Client: How does a binder cover greasy side chains while also satisfying the acidic and backbone groups between them? That is the problem at this site on a bacterial DUF4402 domain-containing protein.

The target sequence: MKRKWAAITAGALLATLVASHGWAQEMVIQNNRGLSFGSFVAGSGGSVAVSPSGQRSAGGDVLLIRSGEGIAAEFTVTGDTQATYTIQLPGDDFVTLTGPGSDMFINAFTSAPSGAGGQLSAGGSQSLTVGGTLNVGIAQGPGDYAGTFSVIVNYN

The starting nanobody: QVQLVESGGGLVQPGGSLRLSCAASGFTFSKYIMSWVRQAPGEGFEWVSSINSRGKTEDGDSAKGRFTTSRDDAKNTLYLQMSNLQPEDTGVYYCATVLETGPFGGDPSWGQGTQVTVSS

Co-folded model of the target and the binder:
């Protein structure tokens, strides 16, 4: 089938801001890869979700393009051995992807671990993965979209 | 070449106010989320606040109710208005942002910081 379309490739590059208080080992977070929603055809709009495990799904009329798979963001958190920490993700309507068409929000950020559930290993590290949900507008202009966001970690 | 330069720090008495500025250059300032982070002497970094490209803010616990973050995209400048300052607010205040600069994503770009000292 001949098809006239332009795939929308959306991705978010990742910021890490580290905040820690009063301690022998400063907490550090290193981004290993960014969040990507892959490629898709907007159709009459909807959403693309990427879970912290990297599973991508579409809502509404969005059609996913198989060759442009989603990628969860990944970080390495380091600090005091076995310390617990809190993960703070951006709120709704805060992070956008920008490109040739209208801005698209990334909402419903999720992570593994989440909330106050961070726990560094005996070696002083833990992998942290982050997903989210991209809102895709009706008649979303085709092309590449990008943006950045921050994940904040703090010792409990 | 990315540059973030903080200014406006100084010595104030408890209960006082300061306005910090961060002058940005070398990137499209209006596109990016900007953040304030501070570091007290001998301690780790603490996130203070972030502001998105649309002007919406998110505040850390230390900033809620006392600090207001704003931006002026025409001047490429980020601001932090601090009020009711207390000795525990003493530290170096940095502005930071994340730019698309690496093969796997980017680390924050940081300024050099500006010192805030709250002392009687």
């Amino acid at each position: 089938m001949k098809r006239k379309w332009a795939a929308i490739t959306a991705g978010a590059l990742l910021a890490t801001l580290v905040a820690s208080h009063g301690w022998a080992q400063e907490m550090v977070i290193q981004n290993n890869r960014g969040l990507s929603f892959g490629s898709f055809v907007a159709g009459s709009g909807g959403s693309v979700a990427v879970s912290p495990s990297g599973q991508r799904s579409a809502g509404g009329d969005v059609l996913l393009i198989r060759s442009g798979e989603g990628i969860a963001a990944e970080f390495t958190v380091t600090g005091d051995t076995q310390a617990t920490y809190t993960i703070q993700l951006p709120g709704d309507d805060f992070v956008t992807l920008t490109g040739p068409g209208s801005d698209m929000f990334i909402n419903a950020f999720t992570s593994a671990p989440s909330g106050a559930g961070g726990q560094l290993s005996a070696g002083g590290s833990q992998s942290l993965t982050v997903g989210g949900t991209l809102n895709v507008g009706i008649a979303q202009g085709p092309g590449d979209y990008a943006g950045t966001f921050s994940v904040i970690v703090n010792y409990n | 070449q990315v540059q973030l330069v903080e200014s406006g720090g100084g010595l104030v008495q408890p209960g006082g106010s300061l306005r910090l500025s961060c002058a940005a250059s070398g990137f499209t300032f209006s596109k990016y989320i900007m953040s304030w982070v501070r570091q007290a002497p001998g301690e780790g970094f603490e996130w203070v606040s972030s502001i998105n490209s649309r002007g919406k803010t998110e505040d850390g616990d230390s900033a809620k109710g006392r600090f207001t973050t704003s931006r002026d995209d025409a001047k490429n400048t980020l601001y932090l208005q601090m009020s009711n300052l207390q000795p525990e607010d003493t530290g170096v205040y940095y502005c930071a942002t994340v730019l698309e600069t690496g093969p796997f994503g980017g680390d924050p770009s940081w300024g050099q910081g500006t010192q805030v000292t709250v002392s009687s």

Consultant: It takes both nonpolar contact and well-placed hydrogen bonds. Nothing here is measured: the structures are predicted, and each effect is judged from the computed interface. Numbering is sequential along each chain, with no antibody scheme.

In the starting model, the binder's CDR2 loop lies around target Phe94, its CDR3 loop meets target Leu13, Ala15 and Thr148, and its framework adds further contacts. Each mutant is made from the working design, the best so far, and compared with it.

Client: What happens with Arg54 to Tyr, Val98 to Met and Asp107 to Glu?

Consultant: Predicted binding is improved. In CDR2, Tyr54 keeps the arginine's contact with target Phe105 and adds a hydrogen bond to target Asp103. In CDR3, Met98 retains the valine's contacts and also reaches target Leu14, which Glu107 now grazes. This mutant alone cannot divide the credit. All three edits enter the working design.

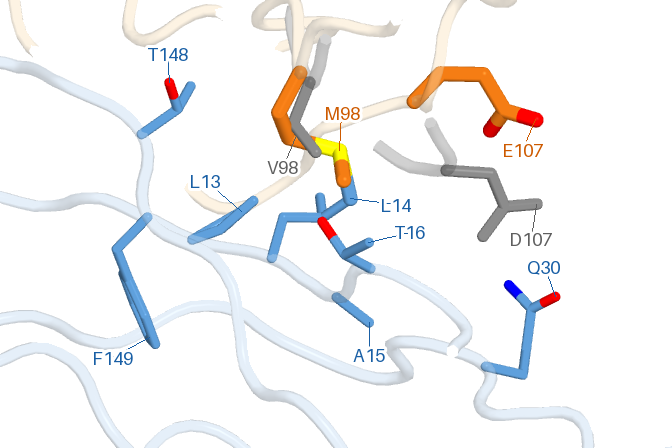
Val98 to Met and Asp107 to Glu near target Leu14, Ala15 and Thr148, with old side chains gray, new ones orange and target residues blue. Here and below, any dashes link polar atoms that lie close in one sampled model; the description keeps to bonds found in a majority of the models.

Client: And Ile33 to Leu, Leu99 to Ala and Glu107 to Tyr?

Consultant: The modelled interface deteriorates sharply, and the binder cannot be placed reliably. Beforehand, Ile33 in CDR1 rests against target Phe94 and Val95, while the two CDR3 residues only brush the target. Leucine's different branching may fit that hydrophobic patch poorly, but any of the edits could be responsible.

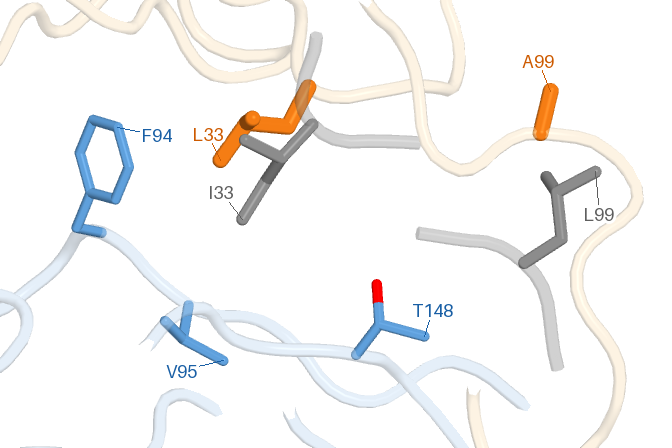
Ile33 to Leu and Leu99 to Ala, with target Phe94, Val95 and Thr148.

Client: What about Tyr54 to Arg on its own?

Consultant: This reversal is predicted to weaken binding greatly. Arginine still meets target Phe105, but the hydrogen bond to target Asp103 is gone. Although a positive charge might seem ideal beside an aspartate, tyrosine probably presents its donor group in a better position. The result supports Tyr54 as a contributor to the earlier gain.

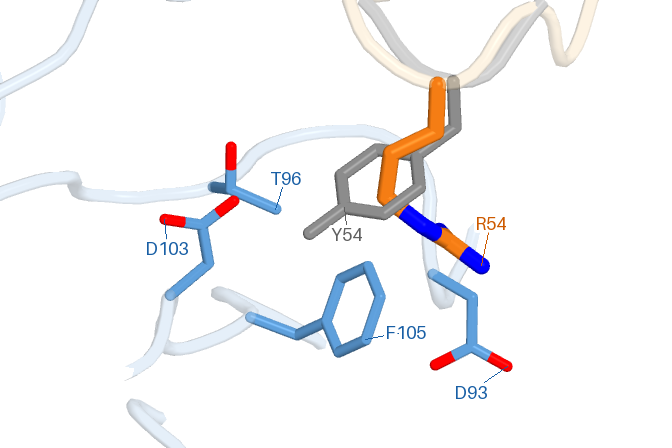
Tyr54 to Arg, with target Thr96, Asp103 and Phe105.

Client: How does Glu58 to Ile fare?

Consultant: Predicted binding is much reduced. Glu58 in CDR2 both leans on target Phe94 and hydrogen bonds to the backbone of target Gly91. Isoleucine keeps the nonpolar contact but has no polar group for that bond, a likely reason for the loss. A backbone hydrogen bond between binder Phe104 and target Gly34 also disappears.

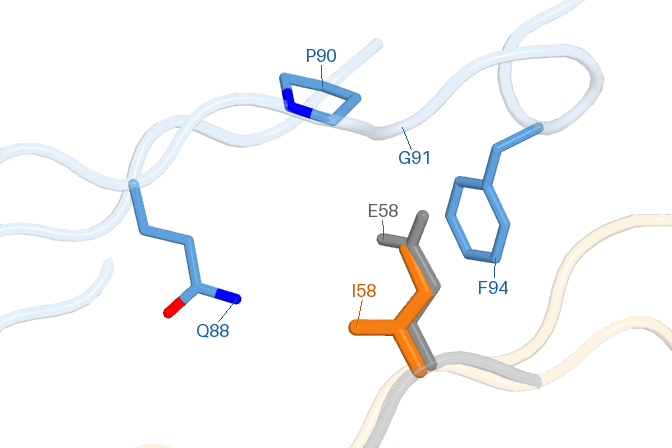
Glu58 to Ile, with target Pro90, Gly91 and Phe94.

Client: What do Asn52 to Leu and Gly105 to Thr do together?

Consultant: They are predicted to diminish binding severely, leaving no trustworthy model of the complex. Asn52 in CDR2 normally sits against target Phe94 and bonds to its backbone, which a leucine side chain cannot do. Gly105 in CDR3 makes only faint contacts, though threonine could restrict the loop's shape. Either edit may be at fault.

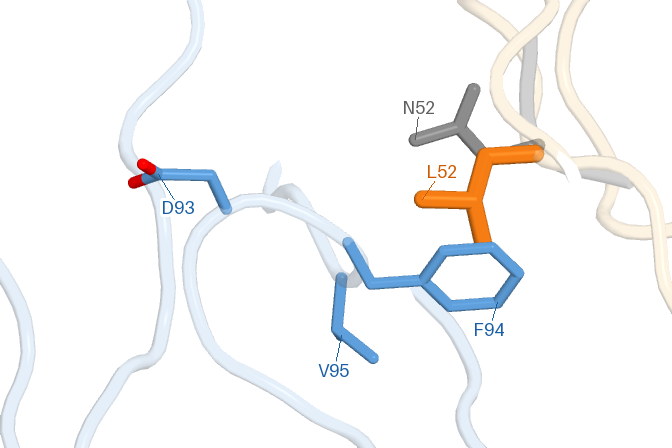
Asn52 to Leu, overlaid on the earlier design's pose, with target Asp93, Phe94 and Val95.

Client: And the single edit Asn52 to Gln?

Consultant: Predicted binding is greatly reduced. The binder adopts a different pose, in which Gln52 has no lasting contact with the target. Glutamine carries the same amide one carbon farther out, so the bond to the target's Phe94 backbone seems to depend on reach as well as chemistry.

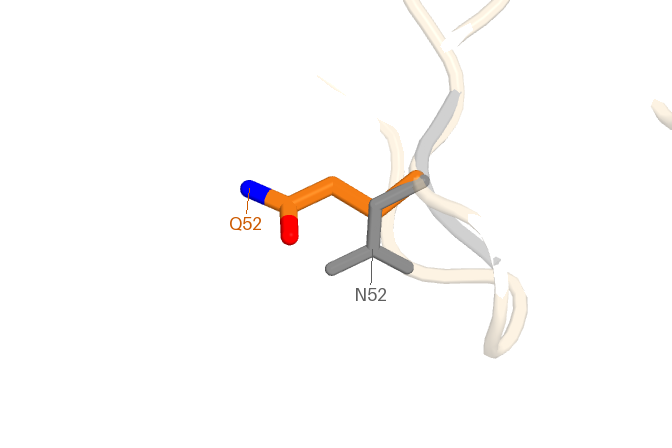
Asn52 to Gln, with the old binder overlaid on the new pose and no target residue near enough to draw.

Client: What does Glu58 to Asp do?

Consultant: It is predicted to weaken binding, though less than isoleucine does. Aspartate keeps the charge and the contact with target Phe94, but is apparently too short to bond to target Gly91. Both replacements lose that bond, which suggests that this position needs glutamate's length together with its polar tip.

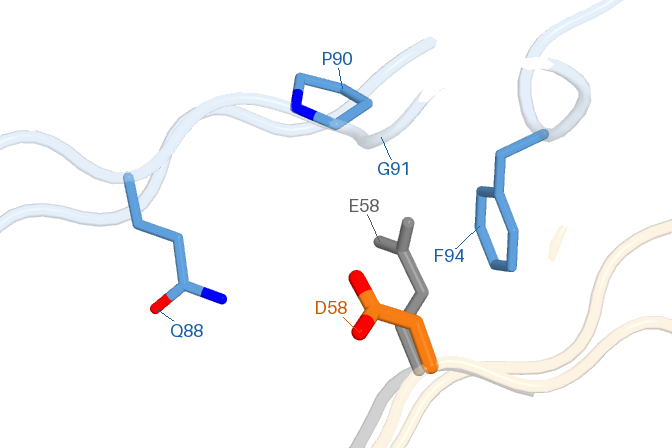
Glu58 to Asp, with target Gln88, Gly91 and Phe94.

Client: How about Tyr32 to Thr with Gly106 to Leu?

Consultant: The modelled interface deteriorates. In CDR1, Thr32 gives up a marginal contact with target Thr148. In CDR3, Leu106 settles against target Leu13, Leu14 and Ala15, where glycine offered little. However, binder Met98 and Phe104 lose their backbone hydrogen bonds to target Thr148 and Gly34, and framework Phe45 leaves target Glu26. The added hydrophobic contact may come at the cost of displacing the loop.

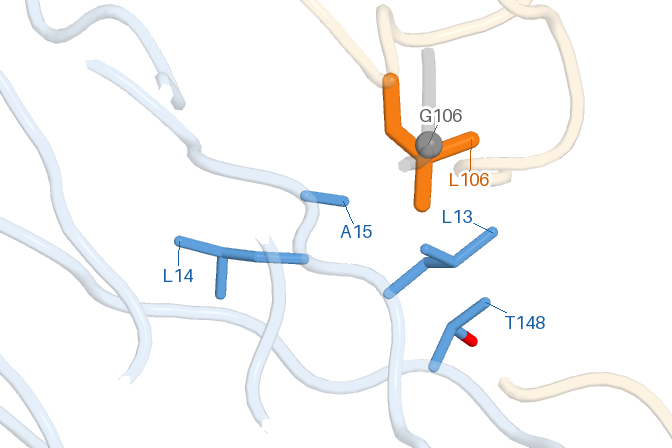
Gly106 to Leu, with target Leu13, Leu14 and Ala15.

Client: What follows from Ile51 to Tyr and Lys56 to Arg?

Consultant: Predicted binding is heavily reduced, and no dependable pose emerges. Within CDR2, Lys56 lies along target Phe94 and bonds to the backbone of target Asp92, whereas Ile51 hardly reaches the target. Arginine might alter the bond's geometry, or tyrosine might crowd the loop, but the two effects cannot be separated.

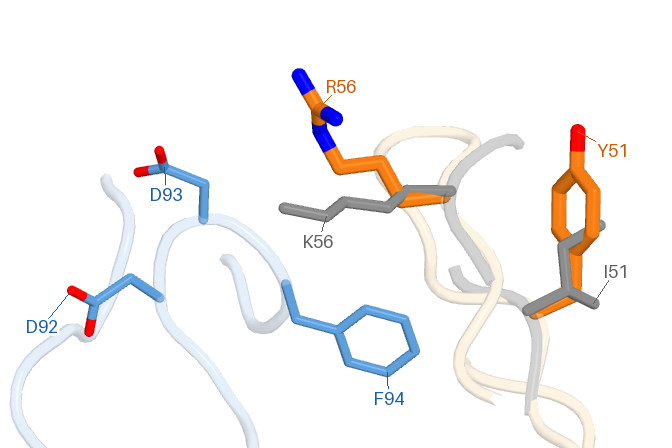
Lys56 to Arg and Ile51 to Tyr, overlaid on the earlier design's pose, with target Asp92, Asp93 and Phe94.

Client: Suppose the edits are Ser53 to Asn, Tyr54 to Asn and Gly105 to Glu?

Consultant: That mutant is predicted to diminish binding. Asn53 in CDR2 turns a light touch on target Thr96 into a hydrogen bond, but Asn54 loses the bond to target Asp103 and most of the contact with target Phe105. Binder Glu105 only skims target Leu13, and binder Phe104 loses its backbone bond. The new bond seems too little compensation.

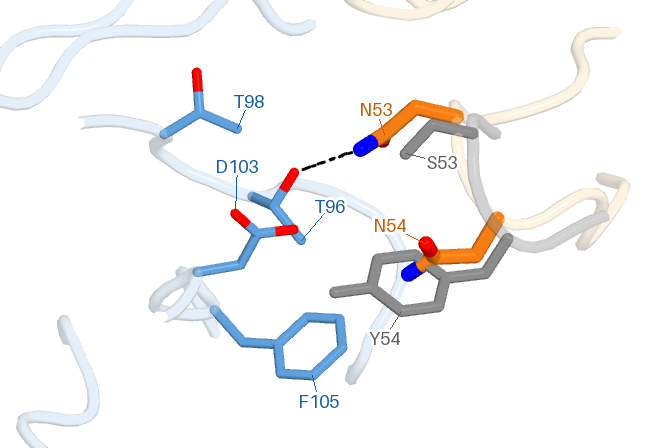
Tyr54 to Asn and Ser53 to Asn, with target Thr96, Asp103 and Phe105.

Client: And Ser53 to Lys with Tyr54 to Ala?

Consultant: Here the modelled interface deteriorates badly. Lys53 gains hydrogen bonds to target Thr96 and Thr98, yet Ala54 loses the tyrosine's contacts, and binder Met98 loses its backbone bond to target Thr148. Again, extra bonds next door do not appear to replace Tyr54, although neither edit at position 53 is assessed alone.

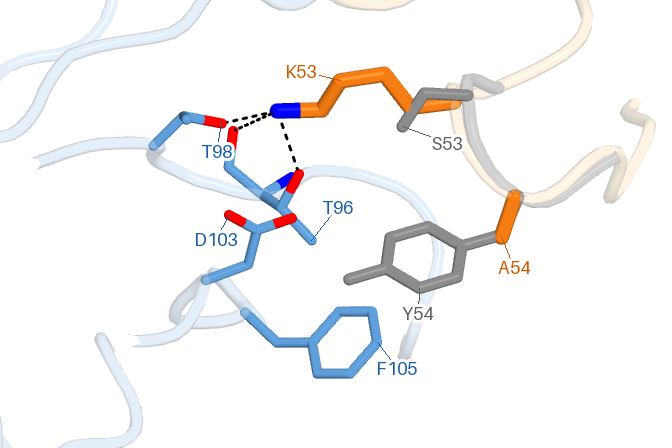
Ser53 to Lys and Tyr54 to Ala, with target Thr96, Thr98, Asp103 and Phe105.

Client: What about Gly106 to Phe and Glu107 to Asp?

Consultant: Predicted binding is reduced. Both CDR3 positions lose their light contact with target Leu14, and the new ring finds no consistent partner. Binder Phe45, Met98 and Phe104 lose the same interactions as in the Leu106 mutant. That repetition hints that bulk at position 106 disturbs the loop, though both mutants carry a second edit.

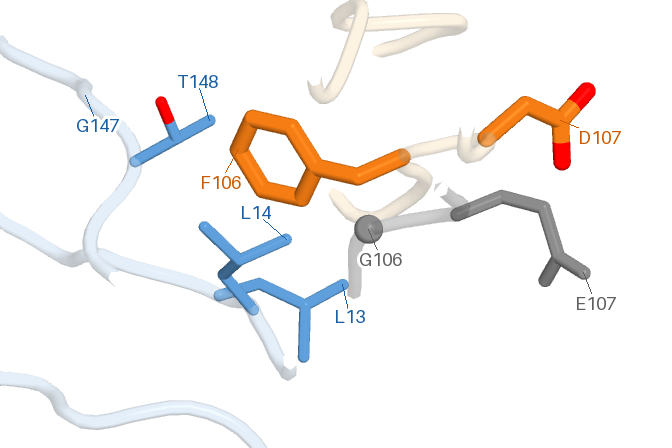
Gly106 to Phe and Glu107 to Asp, with target Leu13, Leu14 and Thr148.

Client: How do Ser50 to Arg, Asn52 to Gln and Glu107 to Asp turn out?

Consultant: They are predicted to weaken binding drastically, and the binder's placement becomes uncertain. Ser50 and Asn52 in CDR2 both sit against target Phe94, where a long arginine may not fit. Gln52 already causes a large loss alone, so this mutant says little about the other edits.

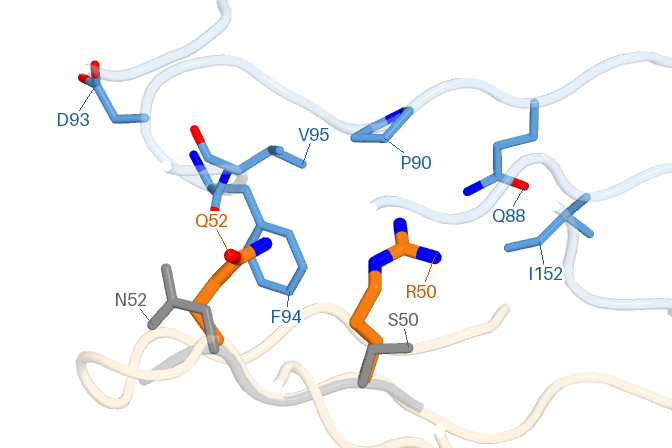
Ser50 to Arg and Asn52 to Gln, overlaid on the earlier design's pose, with target Gln88, Phe94 and Ile152.

Client: What about Pro103 to Tyr and Pro108 to Ile?

Consultant: The pair is predicted to boost binding. In CDR3, Tyr103 grazes target Thr9 and Gly11, where proline had no regular partner, and position 108 shifts its light contact from target Leu14 to Thr16 and Leu17. Such faint contacts do not explain the gain; perhaps removing the prolines lets the loop settle differently. Both edits join the working design.

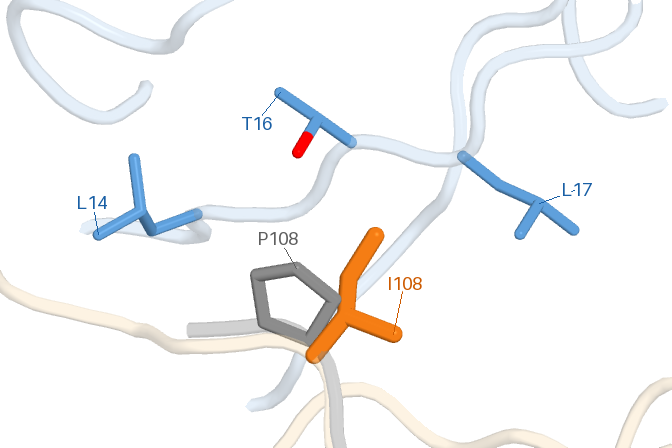
Pro108 to Ile, with target Leu14, Thr16 and Leu17.

Client: And Met98 to Val?

Consultant: The modelled interface improves. Valine keeps the contact with target Leu14 and Thr148 and the backbone bond to the latter, while trading target Ala15 for Ala12. Elsewhere, binder Ile33 gains contact with target Val95, and binder Tyr54 slips off target Phe105. The compact side chain may suit the altered CDR3 better, so an edit inherited from a successful group is worth revisiting. Val98 returns to the working design.

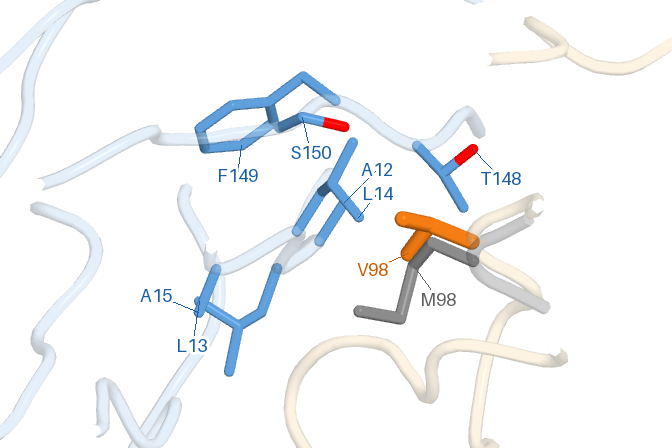
Met98 to Val, with target Ala12, Leu14, Ala15 and Thr148.

Client: What does Gly105 to Ser do?

Consultant: Predicted binding is essentially unchanged. Glycine at this CDR3 position skims target Gly11 and Asn31, and serine is similarly peripheral beside target Thr9, Ala10 and Asn31. Binder Tyr54 loses its close packing against target Asp103, with no clear net cost. The working design keeps glycine.

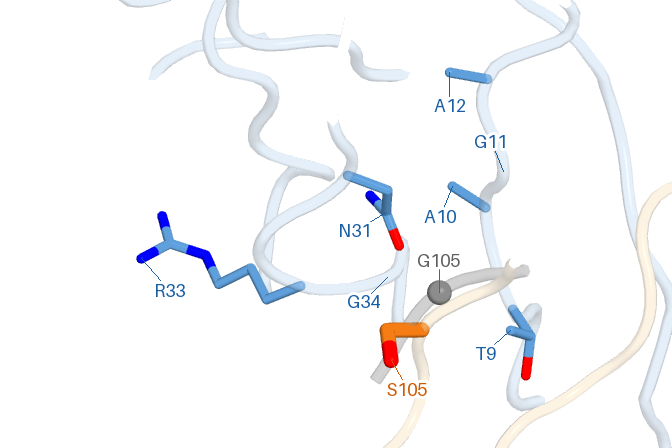
Gly105 to Ser, with target Thr9, Ala10, Gly11 and Asn31.

Client: Which design is best overall?

Consultant: The one carrying Arg54 to Tyr, Pro103 to Tyr, Asp107 to Glu and Pro108 to Ile. Its predicted binding is greatly improved over the start, and its interface is modelled with confidence.

Its sequence: QVQLVESGGGLVQPGGSLRLSCAASGFTFSKYIMSWVRQAPGEGFEWVSSINSYGKTEDGDSAKGRFTTSRDDAKNTLYLQMSNLQPEDTGVYYCATVLETGYFGGEISWGQGTQVTVSS

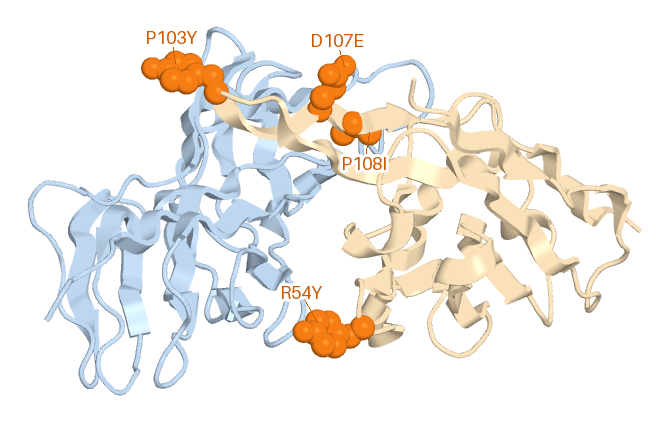
The whole final complex, with the target pale blue, the binder pale orange and side chains that differ from the start as orange spheres.

Client: So what does this target want from a binder?

Consultant: The predictions favor surrounding target Phe94 with binder Ile33, Ser50, Asn52, Lys56 and Glu58. The last three also bond to the target's backbone, and length matters: asparagine is preferred to glutamine at 52, and glutamate to aspartate at 58. Position 54 favors tyrosine, which bonds to target Asp103.

In CDR3, the predictions favor a compact Val98 with its backbone bonded to target Thr148, Glu100 beside that same threonine, and Tyr103 paired with Ile108, which ends up against target Leu13 and Leu14. In the framework, Trp47 covers target Gln88 and Ile152, and Phe45 shares a backbone bond with target Leu17.

The predictions argue against replacing Asn52, Tyr54 or Glu58 and, more tentatively, against bulk at binder position 106. Where a new contact comes at the expense of established hydrogen bonds, they favor keeping the bonds.